# Fitting a minibinder to fructosamine kinase

A lone tryptophan marks this site on Curtobacterium fructosamine kinase, sitting in a loop alongside helices rich in leucine, valine and phenylalanine. The binder has 73 residues and two helices. All structures and outcomes here are computed predictions, and none has been confirmed by experiment.

Target: MTGAAGDRQDGPMAETYVKTFTDPDEATAEAAGLEWLAEAEDAGGTRIARVLAHPEPRVLHLEQISDGAPTPEQAERFGRSLAHTHAAGAPHWGAPSPGFLQQGSLRMGRSRTAFVSAADAPDTWGAFFAEYRIRDYVSRIVDQGGFDGSEAAVFERVAGRLEDGEFDSPQPALVGDGPARLHGDLWAGNVLWPTPGQPVDGTTPTGAVLIDANPHGGHAETDLALLGLFGLPRLETVLAAYDEESPLAEGWQDRVELHQLAPLLLHVFLFGLLVHRGGAPSSPPLRVTAAVRLMPGSSS

Starting binder: DEEEEEELFEAYAKALLDYLKSHFEYLEAWLDDDTDEEEIEEVKKELMESFEEYLVSFRAWYAFIRFRRRRRR

Co-folded model of the target and the binder:
């Protein structure tokens, strides 16, 4: 029998953030994904916001986390812990959390982010990224009328080189030769910085706490590239600590823009942008729905 | 307030489109075997400049959104 710490029912209840989904399968998938990422915590991985309850099919009660500006110590700890989250690995490129597959869907969210079954898993990261990120998003943008043939052709050249393995590169050292366990939506809005010294759910996090993940097997550099795309306070400190803990492969800085293509193409799709109209981008066809998808805590 | 949010979001979306266009130009140059290193550096410089404008506009919009949100406890 574990002691009182194992029961964790004696103190005040954790603050609760209520998240409502339009689809019960997505509530289940988010809970399974957060649990999968949190498994790495015992090996030094980043603290993940807890699922406190699933009281109704479309409702999760999540740990509410304070958020502020990071201290240098928090940034260093996040960099080191993120390296261990990635090192927990995944069974194949594009693999979703184990609980995700039990729901039958291989896509999640308004973005319809694709995941890959073991039976369909590509042999290389480049083949995965080409088919399930670049080509997938480009085809959807073309279907909206967002790209003309010349624009689509640029991205098909990128996808072809990816598929041929031109950009396959080693993982950070702790990950080894297989897929990393990615957060999958690791932009600054999903990285929370708790007030230092204040407990969260009976513990005191020493770095960041992560929320709103789309976890899957991938290249760790993809998470790191997204981390900088919208700006992160103390990013250089985070990346330096990461690199000390799990040395990044040579040339990773030169690959950042390649990895960023997926979230940028996703933004184009979600905004419904018509890049080809008149040979120049139109005034932005802004949609509140696309904005909500990009915000932290998409339930609010 | 909703008019201000919409204006900030539109500015952010415009800056994102400009950055994405610069990103396309960089990728096209990077992928073209005939592009010399000096040309690639010029396009990358423009990419970095558009990235800074994009970040400024994103931070303005995001700060406004966070200010309006109910504080969590």
């Amino acid at each position: 029998m574990t002691g009182a710490a194992g029961d964790r029912q004696d103190g005040p209840m954790a603050e609760t953030y209520v998240k409502t989904f339009t689809d019960p399968d997505e509530a289940t998938a988010e809970a399974a994904g957060l649990e999968w990422l949190a498994e790495a915590e015992d090996a030094g991985g980043t603290r993940i916001a807890r699922v406190l309850a699933h009281p109704e099919p479309r409702v999760l009660h999540l740990e509410q986390i304070s958020d502020g500006a990071p201290t240098p110590e928090q940034a260093e700890r996040f960099g080191r812990s993120l390296a261990h989250t990635h090192a927990a690995g995944a069974p194949h490129w594009g693999a979703p959390s184990p609980g995700f597959l039990q729901q039958g869907s291989l896509r999640m969210g308004r973005s319809r982010t694709a995941f890959v079954s073991a039976a369909d898993a590509p042999d290389t990261w480049g083949a995965f990224f080409a088919e399930y990120r670049i080509r997938d998003y480009v085809s959807r943008i073309v279907d909206q009328g967002g790209f003309d043939g010349s624009e689509a052709a640029v991205f098909e050249r990128v996808a072809g080189r990816l598929e041929d393995g031109e950009f396959d590169s080693p993982q950070p050292a702790l990950v080894g030769d297989g897929p990393a366990r990615l957060h999958g939506d690791l932009w600054a809005g999903n990285v929370l910085w708790p007030t230092p010294g204040q407990p969260v759910d009976g513990t005191t996090p020493t770095g960041a706490v992560l929320i709103d993940a789309n976890p899957h097997g991938g290249h760790a550099e993809t998470d790191l590239a997204l981390l900088g795309l919208f700006g992160l306070p103390r990013l250089e400190t985070v990346l330096a600590a990461y690199d000390e803990e799990s040395p990044l492969a040579e040339g990773w800085q030169d690959r950042v823009e390649l990895h960023q293509l997926a979230p940028l193409l996703l933004h184009v799709f979600l905004f419904g942008l018509l890049v080809h109209r008149g040979g120049a981008p139109s005034s932005p066809p802004l949609r509140v729905t696309a904005a909500v998808r990009l915000m932290p805590g998409s339930s609010s | 307030d909703e008019e201000e949010e919409e204006e900030l979001f539109e500015a952010y979306a415009k800056a994102l489109l400009d950055y994405l266009k610069s990103h396309f130009e960089y990728l096209e140059a990077w992928l073209d075997d005939d592009t010399d290193e000096e040309e690639i550096e010029e396009v990358k410089k423009e990419l970095m400049e558009s990235f800074e404008e994009y970040l400024v506009s994103f931070r303005a919009w995001y700060a406004f959104i966070r200010f309006r949100r109910r504080r969590r406890r």

Each mutant is built on the incumbent, the best design so far, and compared with it. Substitutions are always in the binder, and residues numbered above 73 are always the target's.

## 1. Positions 13, 23 and 73

Problem: Ala13 grazes the target's Phe271, His23 hydrogen-bonds to the Glu257 backbone, and Arg73 brushes the target's Gln64. What follows from Ala13 to Val, His23 to Val and Arg73 to Tyr?

Solution: Predicted affinity is higher, and all three are kept. Val13 rests on Leu273, Val23 loses the hydrogen bond, and Tyr73 has no lasting partner. The binder shifts, and new nonpolar contacts, including Leu27 with Val158, may outweigh the losses.

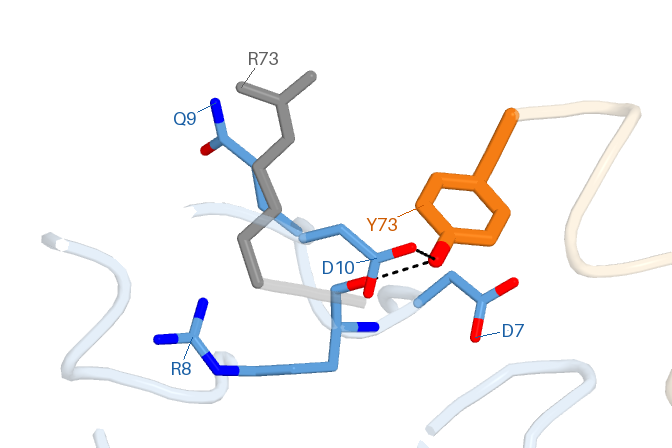
Arg73 to Tyr near target Arg8 and Gln9, with the old binder overlaid on the new pose: old side chain gray, new orange, target blue. Here and below, any dashes link polar atoms that lie close in one sampled model; the text goes by what most predictions agree on, which may be fewer bonds.

## 2. Positions 17 and 33

Problem: Leu17 lies against Leu274, while Asp33, in the binder's loop, just reaches Arg161. Do Leu17 to Tyr and Asp33 to Ala matter?

Solution: Predicted affinity is about the same, so the incumbent stays. Tyr17 only skims Glu151, and Ala33 makes no steady contact. The contacts do not explain why the lost packing costs so little.

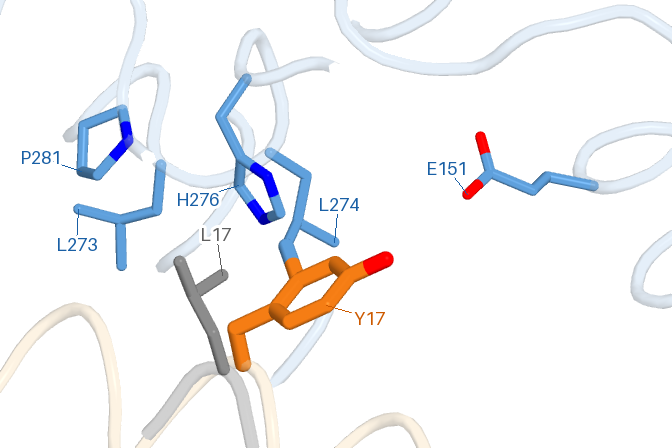
Leu17 to Tyr, with target Glu151, Leu273 and Leu274.

## 3. Positions 9, 24 and 65

Problem: Phe9 meets Val288 and Ala291, Phe24 meets Phe147, Glu151 and Phe155, and Ile65 grazes Met295. What about Phe9 to Tyr, Phe24 to Tyr and Ile65 to Leu?

Solution: Predicted affinity hardly moves, and none is kept. Tyr9 brushes Arg287, Tyr24 sits on Val154 and Phe155, and Leu65 finds Val292. These conservative substitutions seem merely to trade contacts.

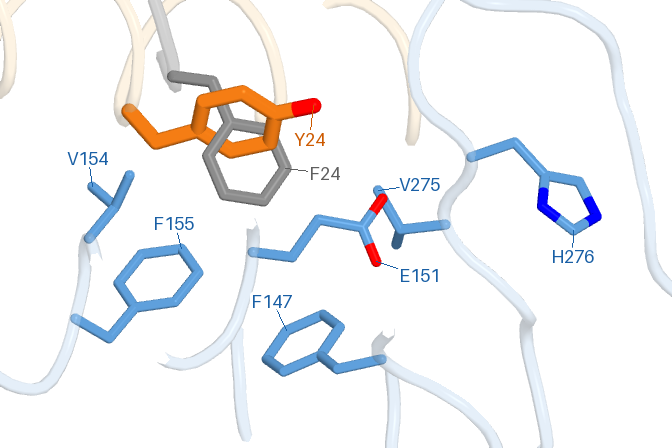
Phe24 to Tyr, with target Phe147, Glu151, Val154 and Phe155.

## 4. Positions 12, 16 and 24

Problem: On the first helix, Tyr12 hydrogen-bonds to His267, Leu16 touches Leu273, and Phe24 meets Phe147, Glu151 and Phe155. How do Tyr12 to Trp, Leu16 to Ala and Phe24 to Ile fare?

Solution: This mutant has higher predicted affinity and becomes the incumbent. Trp12 and Ala16 both contact Leu273, while Ile24 covers Glu151, Val154 and Phe155. A small residue one turn from the bulky indole may let the helix settle differently.

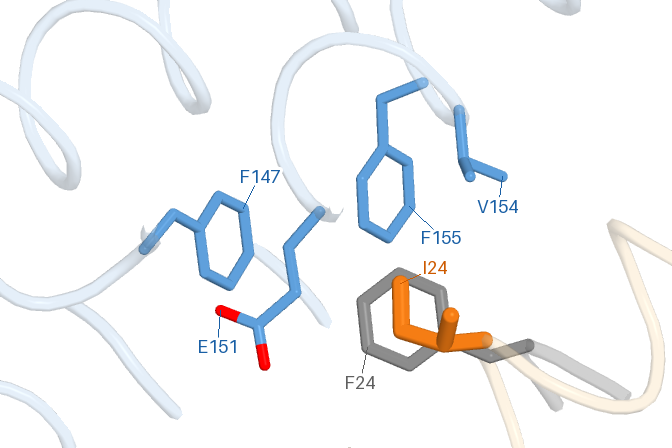
Phe24 to Ile, with target Phe147, Glu151, Val154 and Phe155.

## 5. Positions 9, 16 and 59

Problem: Phe9 now lacks a steady partner, Ala16 touches Leu273, and Arg59 leans on Met295. What comes of Phe9 to Trp, Ala16 to Gln and Arg59 to Asp?

Solution: Predicted affinity is lower, and the incumbent stands. Trp9 and Gln16 make only glancing contacts, and Asp59 holds none. Polar glutamine may suit the nonpolar patch poorly, and aspartate lacks arginine's reach.

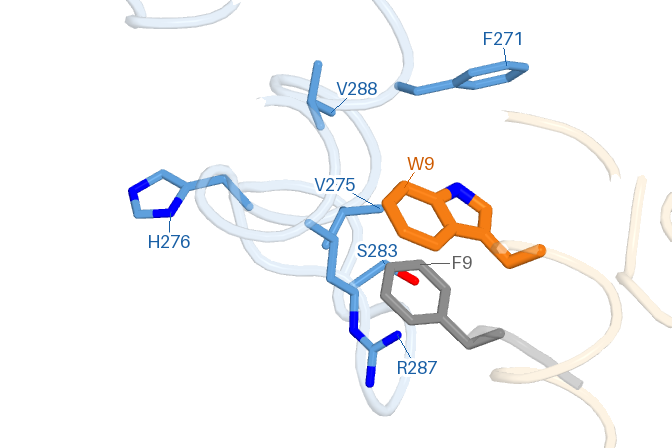
Phe9 to Trp, with target Phe271, Val275 and Val288.

## 6. Positions 19 and 58

Problem: Tyr19 rests on Leu264, and Phe58, on the second helix, rests on Val292. What happens with Tyr19 to Glu and Phe58 to His?

Solution: Predicted affinity is far lower, and neither is kept. The binder cannot be placed reliably, so its contacts are unknown. A charge beside Leu264 is a plausible cause, though the two effects cannot be separated.

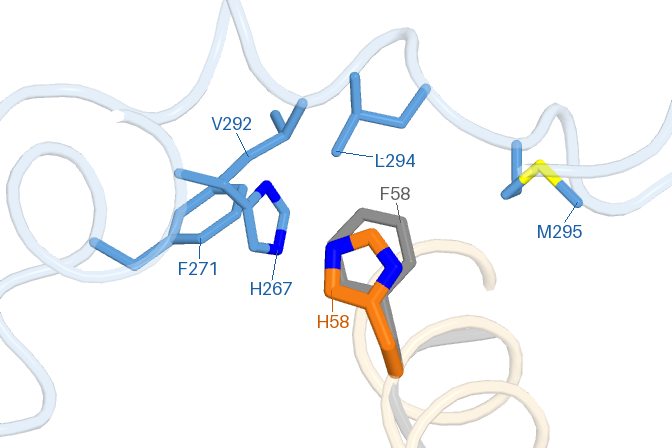
Phe58 to His, overlaid on the earlier design's pose, with target His267, Val292 and Met295.

## 7. Positions 19, 20, 58 and 59

Problem: Tyr19, Leu20, Phe58 and Arg59 contact Leu264, Phe147, Val292 and Met295, respectively. What do Tyr19 to His, Leu20 to Ala, Phe58 to Leu and Arg59 to Gln do?

Solution: The incumbent remains, as predicted affinity is much lower. In a different pose, His19 retains Leu264 and Leu58 finds Phe230, but Ala20 and Gln59 lose their partners. Shrinking several side chains probably removes too much nonpolar surface.

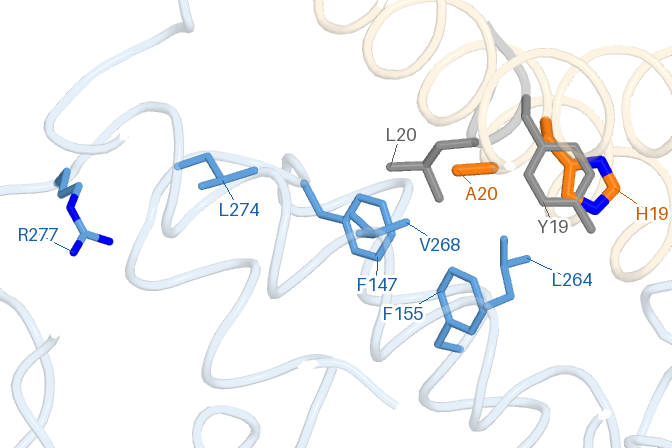
Leu20 to Ala and Tyr19 to His, with target Phe147, Leu264 and Val268.

## 8. Positions 44, 48, 51 and 55

Problem: Lys44 forms a salt bridge with Glu257, and Met48 has no regular partner. Phe51 touches Leu229 and Phe230, and Leu55 touches Phe230 and Met295. What follows from Lys44 to Leu, Met48 to Arg, Phe51 to His and Leu55 to Ala?

Solution: All four carry forward with higher predicted affinity. His51 hydrogen-bonds to the Leu229 backbone, Ala55 retains Phe230, and neither Leu44 nor Arg48 holds a contact. Loops often leave backbone groups available, so the new bond may help offset the lost salt bridge.

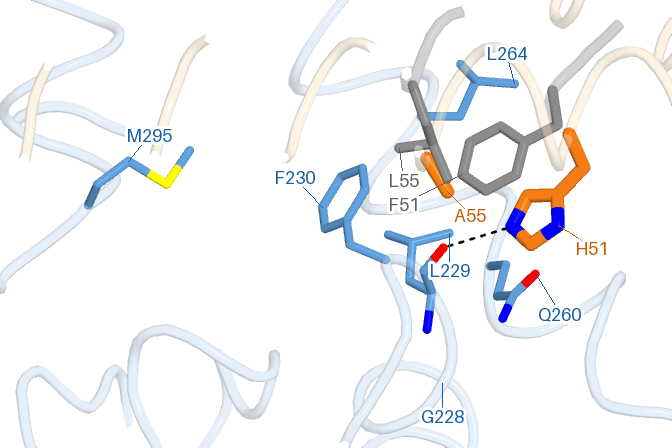
Phe51 to His and Leu55 to Ala, with target Leu229, Phe230 and Met295.

## 9. Positions 24, 59 and 62

Problem: Ile24 meets Glu151 and Phe155, Arg59 hydrogen-bonds to the Phe230 backbone, and Tyr62 lies on Trp187. Do Ile24 to Phe, Arg59 to Asn and Tyr62 to Gln change anything?

Solution: Predicted affinity is roughly level, leaving the incumbent in place. Phe24 adds Phe147 and Val154, Asn59 preserves the hydrogen bond, and Gln62 scarcely reaches Trp187. Gains and losses may cancel.

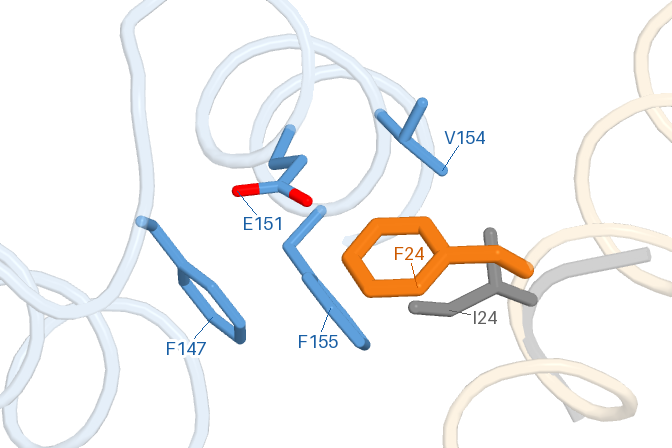
Ile24 to Phe, with target Phe147, Glu151, Val154 and Phe155.

## 10. Positions 17, 58 and 65

Problem: Leu17 contacts Leu273 and Leu274, Phe58 contacts Trp187, Phe230 and Met295, and Ile65 contacts Val292. How do Leu17 to Trp, Phe58 to Tyr and Ile65 to Val fare?

Solution: Far lower predicted affinity rules them out. Trp17 moves to Phe147 and Val268, Tyr58 retains only Phe230, and Val65 disengages. The indole may crowd the binder's Leu20, which loses Phe147 and Leu274.

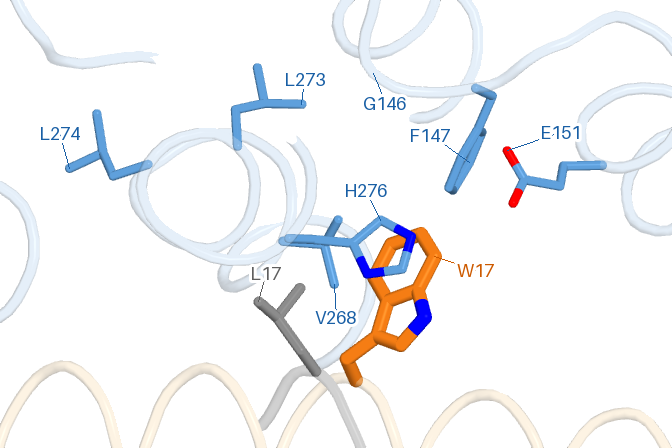
Leu17 to Trp, with target Phe147, Val268, Leu273 and Leu274.

## 11. Positions 13 and 23

Problem: Val13 sits against Leu273, and Val23 against Leu264. What results from Val13 to Ala and Val23 to Tyr?

Solution: Predicted affinity is higher, and both are adopted. Ala13 only brushes Leu273. Tyr23 lies across Glu257, Leu261 and Leu264 and hydrogen-bonds to the backbone of Glu257 and Leu258, making its ring and hydroxyl the likelier source of the gain.

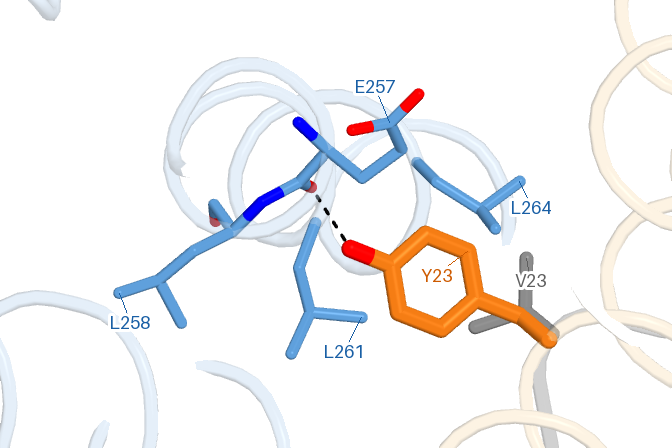
Val23 to Tyr, with target Glu257, Leu258, Leu261 and Leu264.

## 12. Positions 5 and 48

Problem: Glu5 touches Val288, and Arg48 now forms a salt bridge with Glu257. What about Glu5 to Asp and Arg48 to Lys?

Solution: With predicted affinity essentially unchanged, neither is kept. Asp5 skims Arg287 and Val288, and Lys48 skims Glu257. The salt bridge may contribute little, as is common for exposed charge pairs.

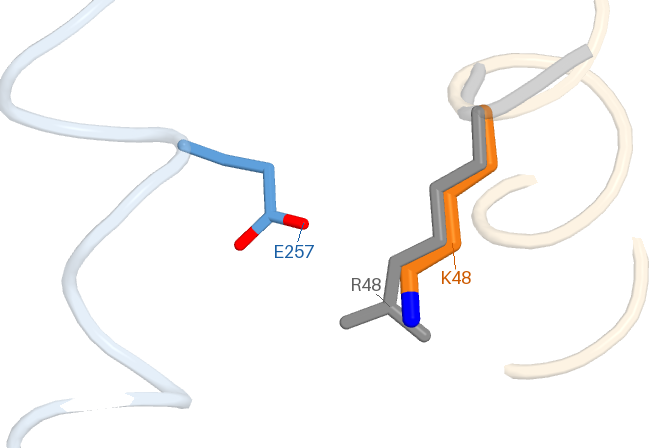
Arg48 to Lys, with target Glu257.

## 13. Positions 27 and 58

Problem: Leu27 contacts Val154, Phe155 and Val158, while Phe58 contacts Trp187, Phe230 and Met295. What do Leu27 to Phe and Phe58 to His do?

Solution: They give higher predicted affinity and a new incumbent. Phe27 spans Phe155, Val158 and Leu261, perhaps filling space between two target helices. His58 retains Trp187 and Phe230. Its acceptance casts suspicion on Glu19 in mutant 6, although the surroundings have since changed.

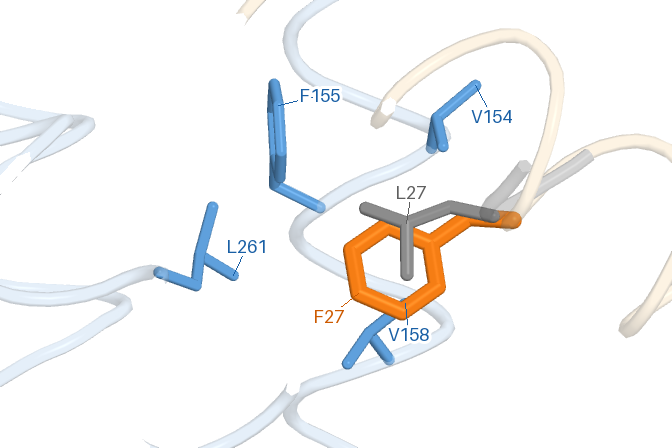
Leu27 to Phe, with target Val154, Phe155, Val158 and Leu261.

## 14. Positions 17, 31, 48 and 59

Problem: Leu17 touches Leu273 and Leu274, and Leu31 touches Arg161 and bonds through its backbone to Arg157. Arg48 pairs with Glu257, and Arg59 grips Phe230. What comes of Leu17 to Met, Leu31 to Ile, Arg48 to Asn and Arg59 to Gln?

Solution: Predicted affinity is lower, so all are dropped. Met17 adds Arg277, but Ile31 loses Arg161 and the hydrogen bond, Asn48 loses the salt bridge, and Gln59 keeps only a bond to the Phe230 backbone. Small losses probably accumulate.

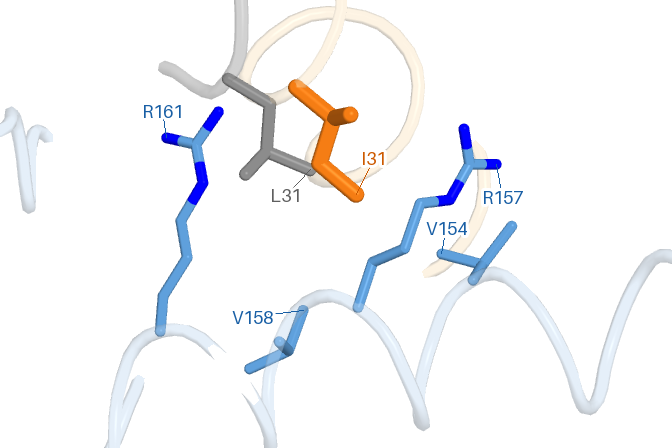
Leu31 to Ile, with target Arg157, Val158 and Arg161.

## What the target asks of a binder

Mutant 13 is the best overall, with a confidently modelled interface and far higher predicted affinity than the start.

Final binder: DEEEEEELFEAWAKAALDYLKSYIEYFEAWLDDDTDEEEIEEVLKELRESHEEYAVSHRAWYAFIRFRRRRRY

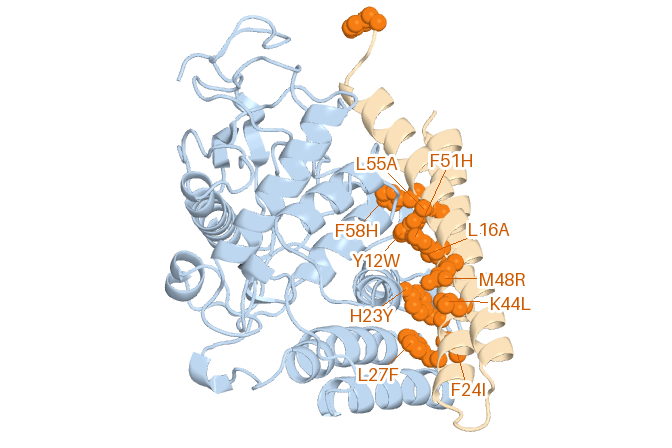
The final complex, with the target pale blue, the binder pale orange and side chains that differ from the start as orange spheres.

On the first helix, the predictions favor a broad nonpolar face: Phe9 and Trp12 against the target's Phe271, leucines at 17 and 20 around Leu274, Tyr19 on Leu264, and Phe27 between Phe155 and Leu261. Tyr23 combines packing with hydrogen bonds to the target's backbone, while position 24 appears to accept several bulky side chains.

On the second helix, they favor hydrogen-bonding side chains at 51 and 59 for the backbone of Leu229 and Phe230, with His58 and Tyr62 against Trp187. The salt bridge to Glu257 seems less important.

The predictions argue against mutants that put acid at 19 or 59, glutamine at 16, tryptophan at 17 or alanine at 20. Every mutant combines substitutions, so each single-position preference remains an inference.